Nanobody changes against antibiotic biosynthesis monooxygenase

Target, antibiotic biosynthesis monooxygenase: MIKVMIGFHKKPDSDIQPVLQKLRSFAMTFQGFKGMESLESDEGGSIIVMEFNWESLDHWKAWKASQVQKQILEDAAGLLLDRPKMSVYKVVPLSGWPTGGSLP

Starting nanobody, numbered sequentially along the chain: DVQLVESGGGLVQPGGSLRLSCAASESIFSNDIMAWYRQGPGEQRELVAVILDERLINYADSVKGRFTISRDNAKNMVYLLMSNLRPEDTAVYYCNRNNRPPWGQGTQVTVSS

The predicted pose of the binder on its target:
């Protein structure tokens, strides 16, 4: 399981929800896509973080290399102050956690 | 709510072709994401094809090279041209707007050997 965090630095008063919707809809046609969520700071501001989930690194690479992904981001450039920043993480399970633990 | 009505399904031999149509009750705007889903017997609904415009089209791997999605916004229509059909393509096919409800009744495609 791979998690990719994509930071979008949007322009003031811009709406990137249509961009996120396009990314999700087209990613659903790629093998290994496992879902996405969008995150924003509780303090507000201009950064939206998209969490992309993929079965494997190779699946993510196939999506990242696709013309569809590139075209969506190119079309979105006018809504952004910077190029999207991408960070790729391997999911590492927390072993030894008690079942029914006292965490929040 | 936009109402979507699918048509063009039927019984076809393996290797055959069908053209599905989807009529929308309201205008389809250029920024609407249109798609075809299918649901086979006992299966979950799966995405088959998605289109925004001629630059942004994609397909599930299982149908790439065999299916073609298109849209005609002036007529409020979406199409799915299916070629080289296989028994595993047997399903109820659904048109969709913006990857959310409502769903229509769908159109049955049966590919029998």
């Amino acid at each position: 399981m791979i998690k990719v965090m994509i930071g979008f630095h949007k322009k003031p008063d811009s709406d990137i929800q249509p961009v996120l919707q396009k990314l999700r809809s087209f990613a659903m046609t790629f093998q290994g896509f496992k879902g996405m969520e969008s995150l924003e700071s509780d303090e507000g501001g201009s950064i939206i973080v998209m969490e992309f989930n993929w079965e494997s690194l190779d699946h993510w690479k196939a999506w990242k290399a696709s013309q569809v992904q590139k075209q969506i981001l190119e079309d979105a450039a006018g809504l952004l102050l910077d190029r999207p920043k991408m960070s790729v993480y391997k999911v590492v399970p927390l072993s030894g956690w008690p079942t029914g633990g006292s965490l929040p | 709510d936009v109402q979507l009505v699918e048509s063009g399904g039927g019984l076809v031999q393996p290797g055959g072709s069908l053209r599905l149509s989807c009529a929308a009750s309201e205008s389809i705007f250029s920024n609407d994401i249109m798609a075809w889903y299918r649901q086979g017997p006992g299966e979950q609904r799966e995405l088959v094809a998605v289109i925004l415009d001629e630059r942004l089209i994609n397909y599930a791997d299982s149908v790439k090279g065999r299916f073609t999605i298109s849209r005609d916004n002036a007529k409020n229509m979406v199409y799915l041209l299916m070629s080289n059909l296989r028994p595993e393509d047997t399903a109820v096919y659904y048109c969709n707007r913006n990857n959310r409800p409502p769903w229509g009744q769908g159109t049955q495609v049966t590919v029998s050997s």

All structures and binding outcomes here were computed, and none was measured.

Trial 1. I33→E, V50→L and R55→S together gave a large predicted loss. In CDR1, I33 had rested against target Q21, K22 and S25. In CDR2, V50 had met target F26 and T29, while R55 touched Q71 and formed a salt bridge with D75. The variant had no reliable pose, and the cost could not be divided among its changes.

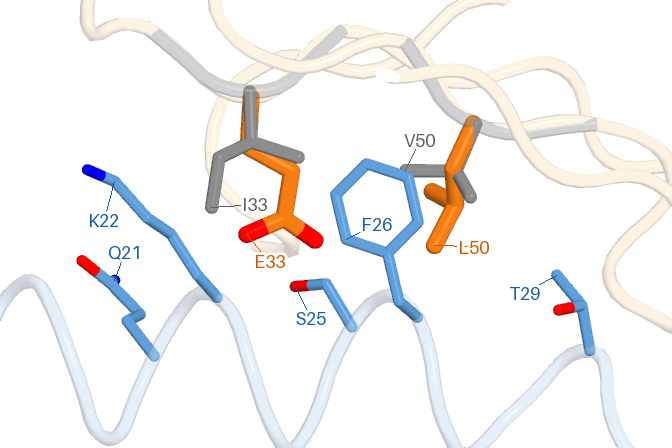
I33→E and V50→L laid onto the earlier pose near target Q21, K22, S25, F26 and T29, with old side chains gray, new ones orange and target residues blue. Throughout, dashed lines are the polar contacts of just the one model drawn; the text goes by what most predictions agree on, which may be fewer bonds.

Trial 2. I57→T, in CDR2, produced a predicted loss. Isoleucine and threonine both only grazed target F26 and V68, so the contacts did not explain the result.

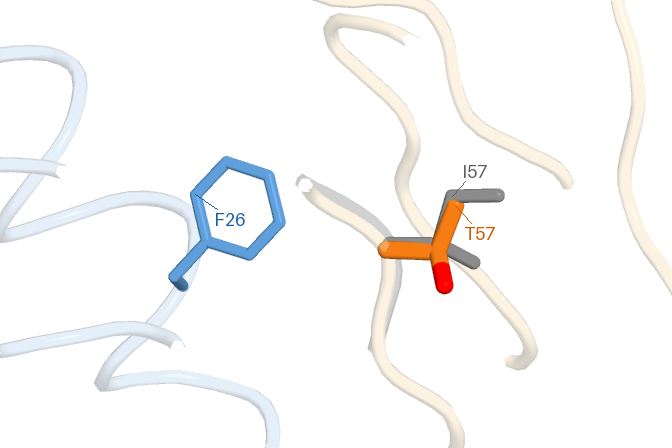
I57→T beside target F26.

Trial 3. V50→L on its own brought a large predicted loss. Valine had sat against target F26 and T29, but with leucine the complex could not be modelled with confidence. Both are hydrophobic, so leucine's extra length or different branching was the likely problem.

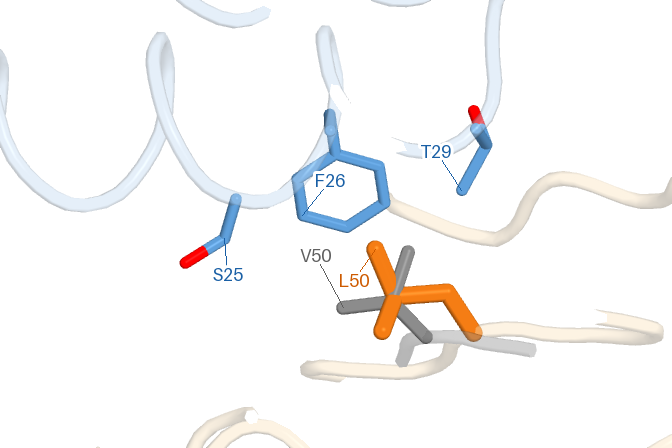
V50→L with target S25, F26 and T29.

Trial 4. Combining L56→I and Y59→G in CDR2 with N99→K in CDR3 led to a large predicted loss. L56 had nestled among target F26, V68, Q71 and I72, whereas Y59 only brushed T29, and N99 lay loosely near R24, S25 and M28. No dependable pose remained. Isoleucine branches closer to the backbone and may have fitted the leucine's site poorly, though the other changes could also have been responsible.

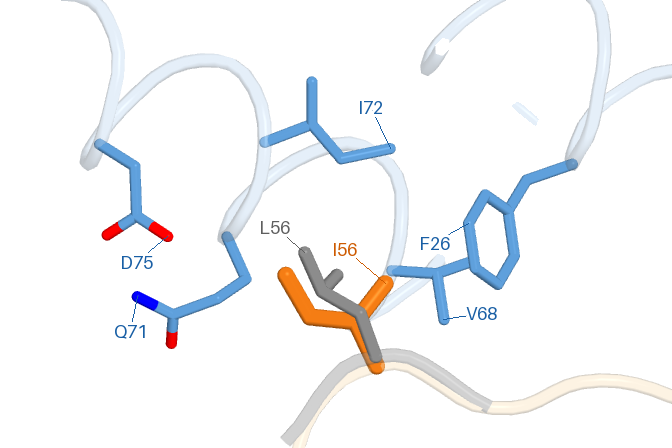
L56→I with target F26, V68, Q71, I72 and D75.

Trial 5. L52→V, in CDR2, delivered a large predicted gain and became the working design. Valine kept leucine's contacts with target K22 and F26, while the binder's V50 lost its contact with T29. The contacts alone did not account for the gain, but a shorter hydrophobic side chain may have let the loop settle more comfortably against the target helix.

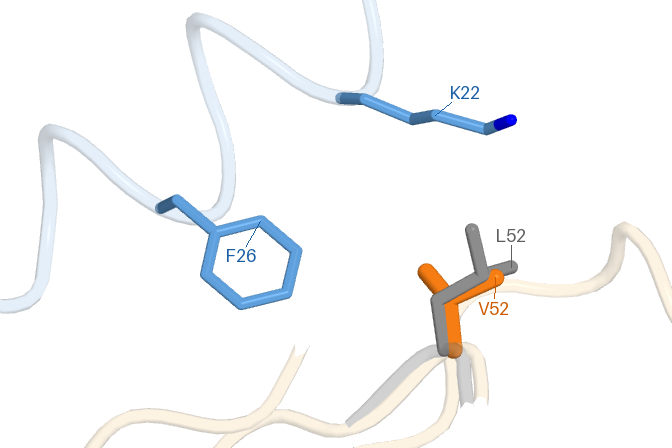
L52→V with target K22 and F26.

Trial 6. With V50→G, the result was a large predicted loss. Removing the side chain that lay against target F26 left no trustworthy pose. Since both leucine and glycine had fared badly, this position seemed to need a close match in size and shape.

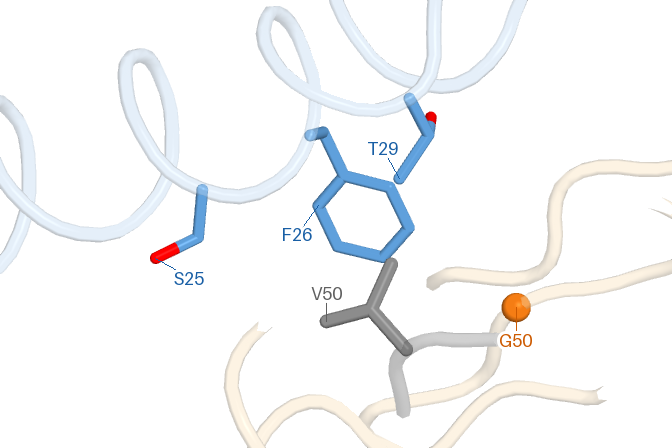
V50→G with target S25, F26 and T29.

Trial 7. I33→V, V52→L and R55→S added up to a large predicted loss. They shortened the side chain facing target Q21, K22 and S25, restored leucine at the position facing K22 and F26, and removed the charge paired with D75. The binder could no longer be placed reliably. The starting design had docked with L52, so that reversal was unlikely to be the whole cause.

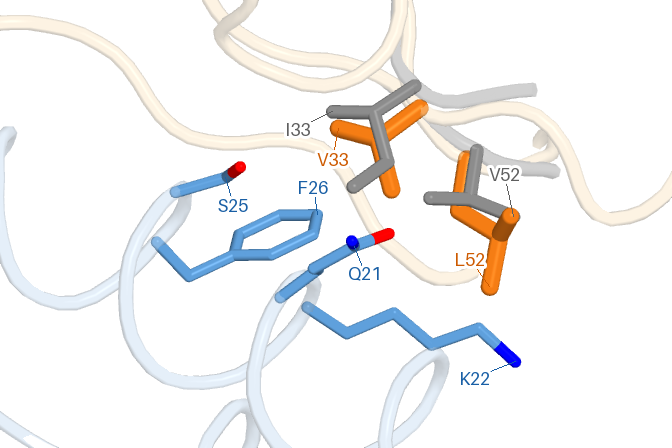
I33→V and V52→L with target Q21, K22, S25 and F26.

Trial 8. I57→N, N58→T and N99→I came out as a predicted loss. In CDR2, N57 still skimmed target F26 and V68, and T58 kept asparagine's contacts with F26 and T29, including the hydrogen bond to T29, while also reaching V68. I99 settled against target M28, but the binder's V52 lost touch with K22. The added contacts did not make a better design, and no single change could be blamed.

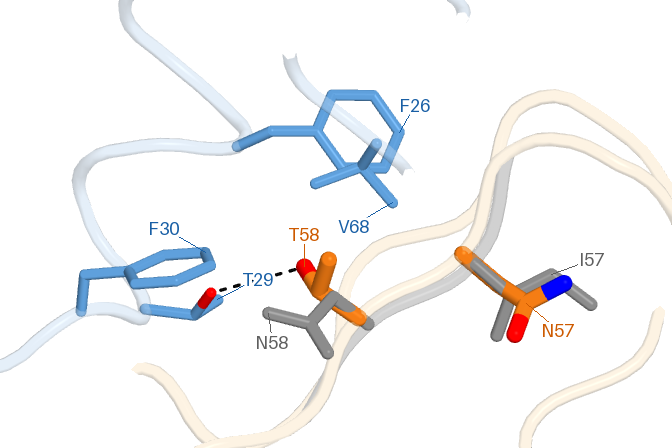
N58→T and I57→N with target F26, T29, F30 and V68.

Trial 9. A lone V50→R caused a large predicted loss. A long, charged side chain replaced the compact one beside target F26, and no convincing pose emerged. Arginine was probably too big and too polar for a spot against an aromatic ring.

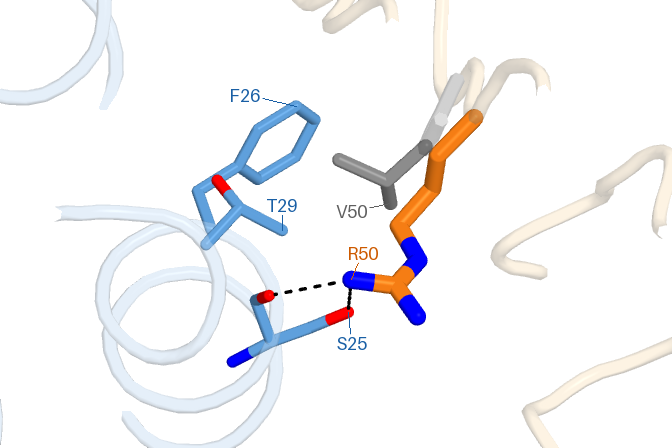
V50→R with target S25, F26 and T29.

Trial 10. R55→P registered a predicted loss. The salt bridge to target D75 disappeared, and proline made no lasting contact with the target. The binder's E54 also ended up near D75, putting like charges together. This suggested that arginine's positive charge was useful here, although proline may also have distorted the loop.

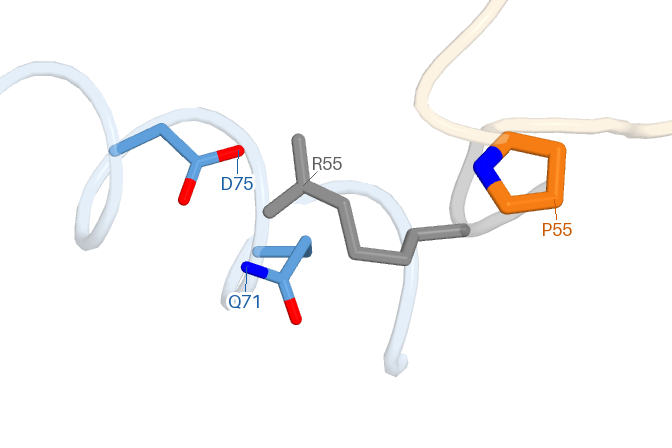
R55→P with target Q71 and D75.

Trial 11. V50→L, R55→K and Y59→L yielded a large predicted loss. This time leucine at 50 could be placed, touching target S25 and T29 as well as F26. K55 lay against Q71 without a salt bridge to D75, and L59 grazed T29 as tyrosine had. Keeping the positive charge thus did not preserve the bridge, though V50→L, already costly alone, may have explained much of the outcome.

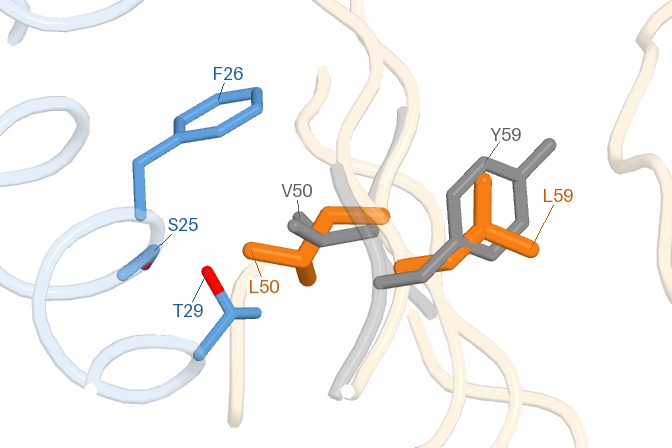
V50→L and Y59→L with target S25, F26 and T29.

Trial 12. The set L56→E, I57→F and N99→L resulted in a large predicted loss. The binder adopted a different pose. E56 left the leucine's site among target F26, V68, Q71 and I72, instead touching S66 and Q67 and hydrogen bonding to the backbone of Q67 and V68. F57 had no consistent target contact, while L99 moved onto F26 and I72 and made a backbone hydrogen bond with K22. Plausibly the mostly hydrophobic patch rejected glutamate and took the new leucine in its place.

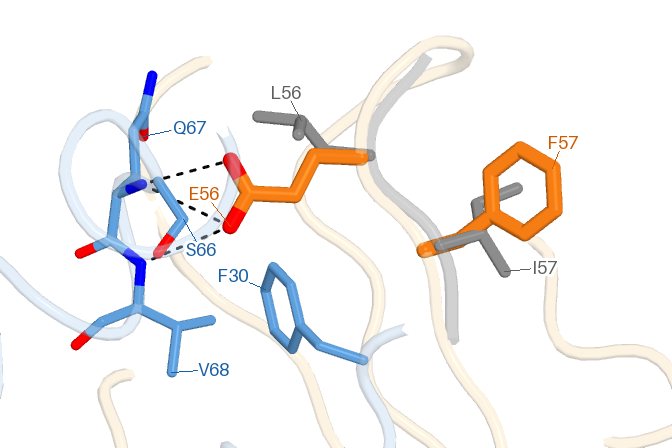
L56→E and I57→F, with the old binder laid onto the new pose, near target F30, S66, Q67 and V68.

Trial 13. F29→S in CDR1, N58→S in CDR2 and P101→G in CDR3 made for a predicted gain, and all three joined V52 in the working design. S58 retained asparagine's contacts with target F26 and T29 and its hydrogen bond to T29. Binder positions 29 and 101 had no persistent target contact before or after. Serine could evidently fill the same role with less bulk, but the contacts did not reveal which change helped.

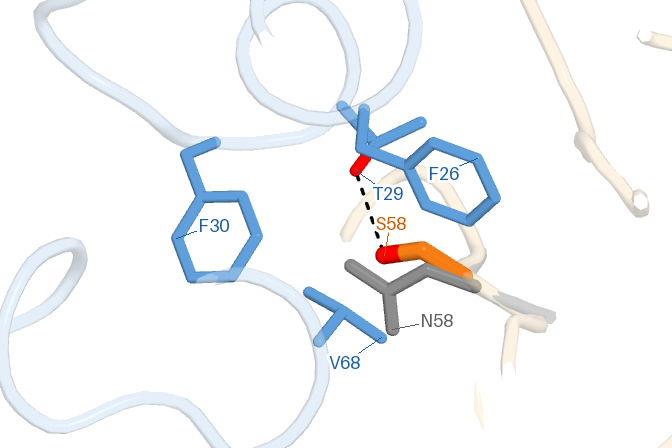
N58→S with target F26, T29, F30 and V68.

Trial 14. From I33→P, R55→Y and I57→S came a large predicted loss. These replaced the isoleucine against target Q21, K22 and S25, the arginine that met Q71 and D75, and the isoleucine at the edge of F26 and V68. The pose became uncertain. Tyrosine cannot form the salt bridge and proline restricts the backbone, but their effects were not separated.

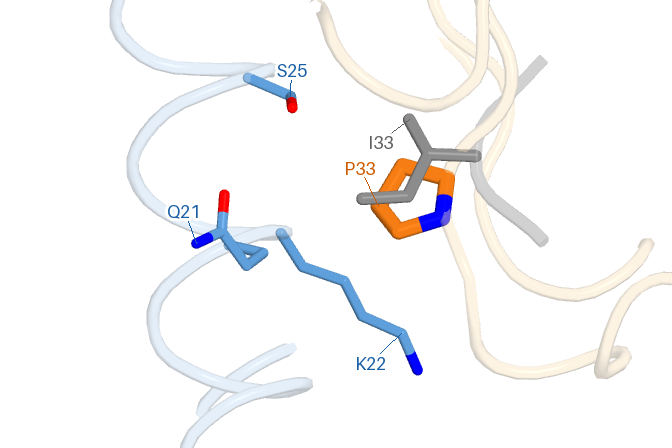
I33→P with target Q21, K22 and S25.

Trial 15. V50→W ended in a large predicted loss. Valine had fitted against target F26, whereas the tryptophan variant found no credible pose. Its bulky rings likely crowded the helix, consistent with a site that suits valine's dimensions.

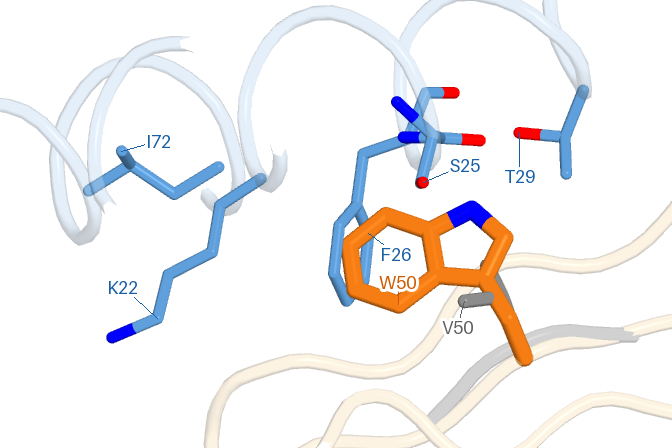
V50→W laid onto the earlier pose near target K22, S25, F26, T29 and I72.

Trial 16. For L56→F, the outcome was a large predicted loss. Phenylalanine still touched target F26, Q71 and I72 but lost leucine's contact with V68. Hydrophobicity alone was apparently not enough, and a flat ring probably filled this space less well than leucine's branched tip.

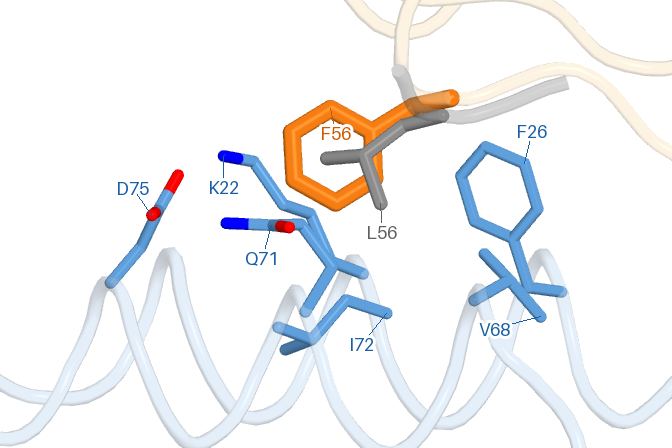
L56→F with target K22, F26, V68, Q71, I72 and D75.

Trial 17. V50→L, R55→S and S58→W amounted to a large predicted loss. They enlarged the side chain against target F26, removed the partner for D75, and put a bulky ring system where serine had hydrogen bonded to T29. No pose could be trusted. Because V50→L had been enough to do that earlier, the trial said little about tryptophan itself.

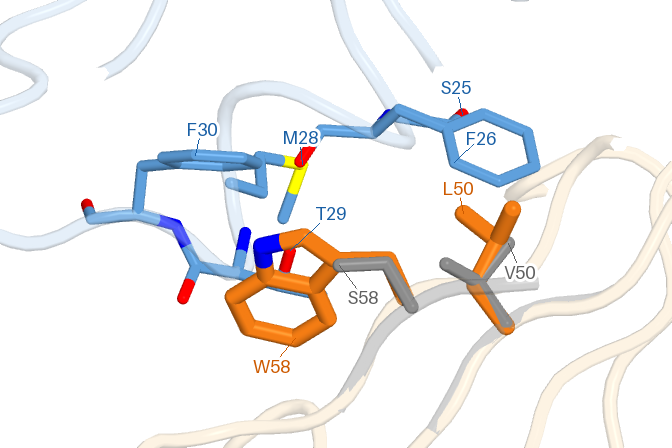
S58→W and V50→L laid onto the earlier pose near target S25, F26, M28, T29 and F30.

The best design came from trial 13 and carried F29→S, L52→V, N58→S and P101→G. It showed a large predicted gain over the start, with a confidently modelled interface.

Final nanobody: DVQLVESGGGLVQPGGSLRLSCAASESISSNDIMAWYRQGPGEQRELVAVIVDERLISYADSVKGRFTISRDNAKNMVYLLMSNLRPEDTAVYYCNRNNRGPWGQGTQVTVSS

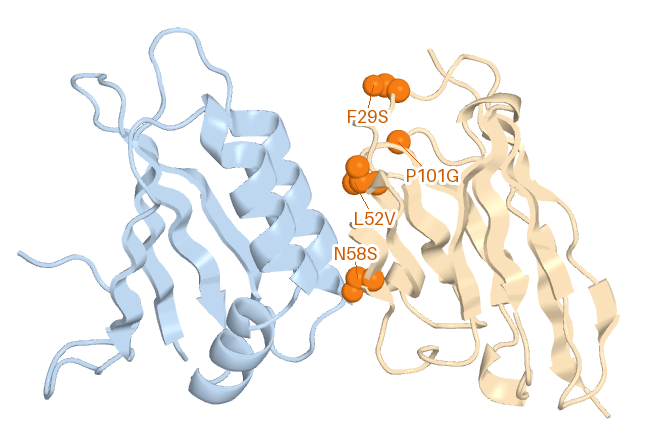
The final complex, with the target pale blue, the binder pale orange and side chains that differ from the start as orange spheres.

Against this target, the predictions favor a closely fitted CDR2 around the target's helical residue F26. They favor valine at binder positions 50 and 52, and leucine at 56 to reach target F26, V68, Q71 and I72. Arginine at 55 supplies the salt bridge to target D75, and a small polar residue such as serine at 58 keeps the hydrogen bond to T29.

Around that core, the binder's I33 covers target Q21, K22 and S25, framework L47 meets M28 and T29, and framework D61 hydrogen bonds to Q31. The case for keeping these is weaker, because I33 was only changed in combination and the other two were never varied.

The predictions argue against larger side chains or glycine at 50, a return to leucine at 52, proline at 55, phenylalanine and probably glutamate at 56, and threonine in place of I57. Overall, they favor well-matched side chain shapes over added bulk or extra contacts.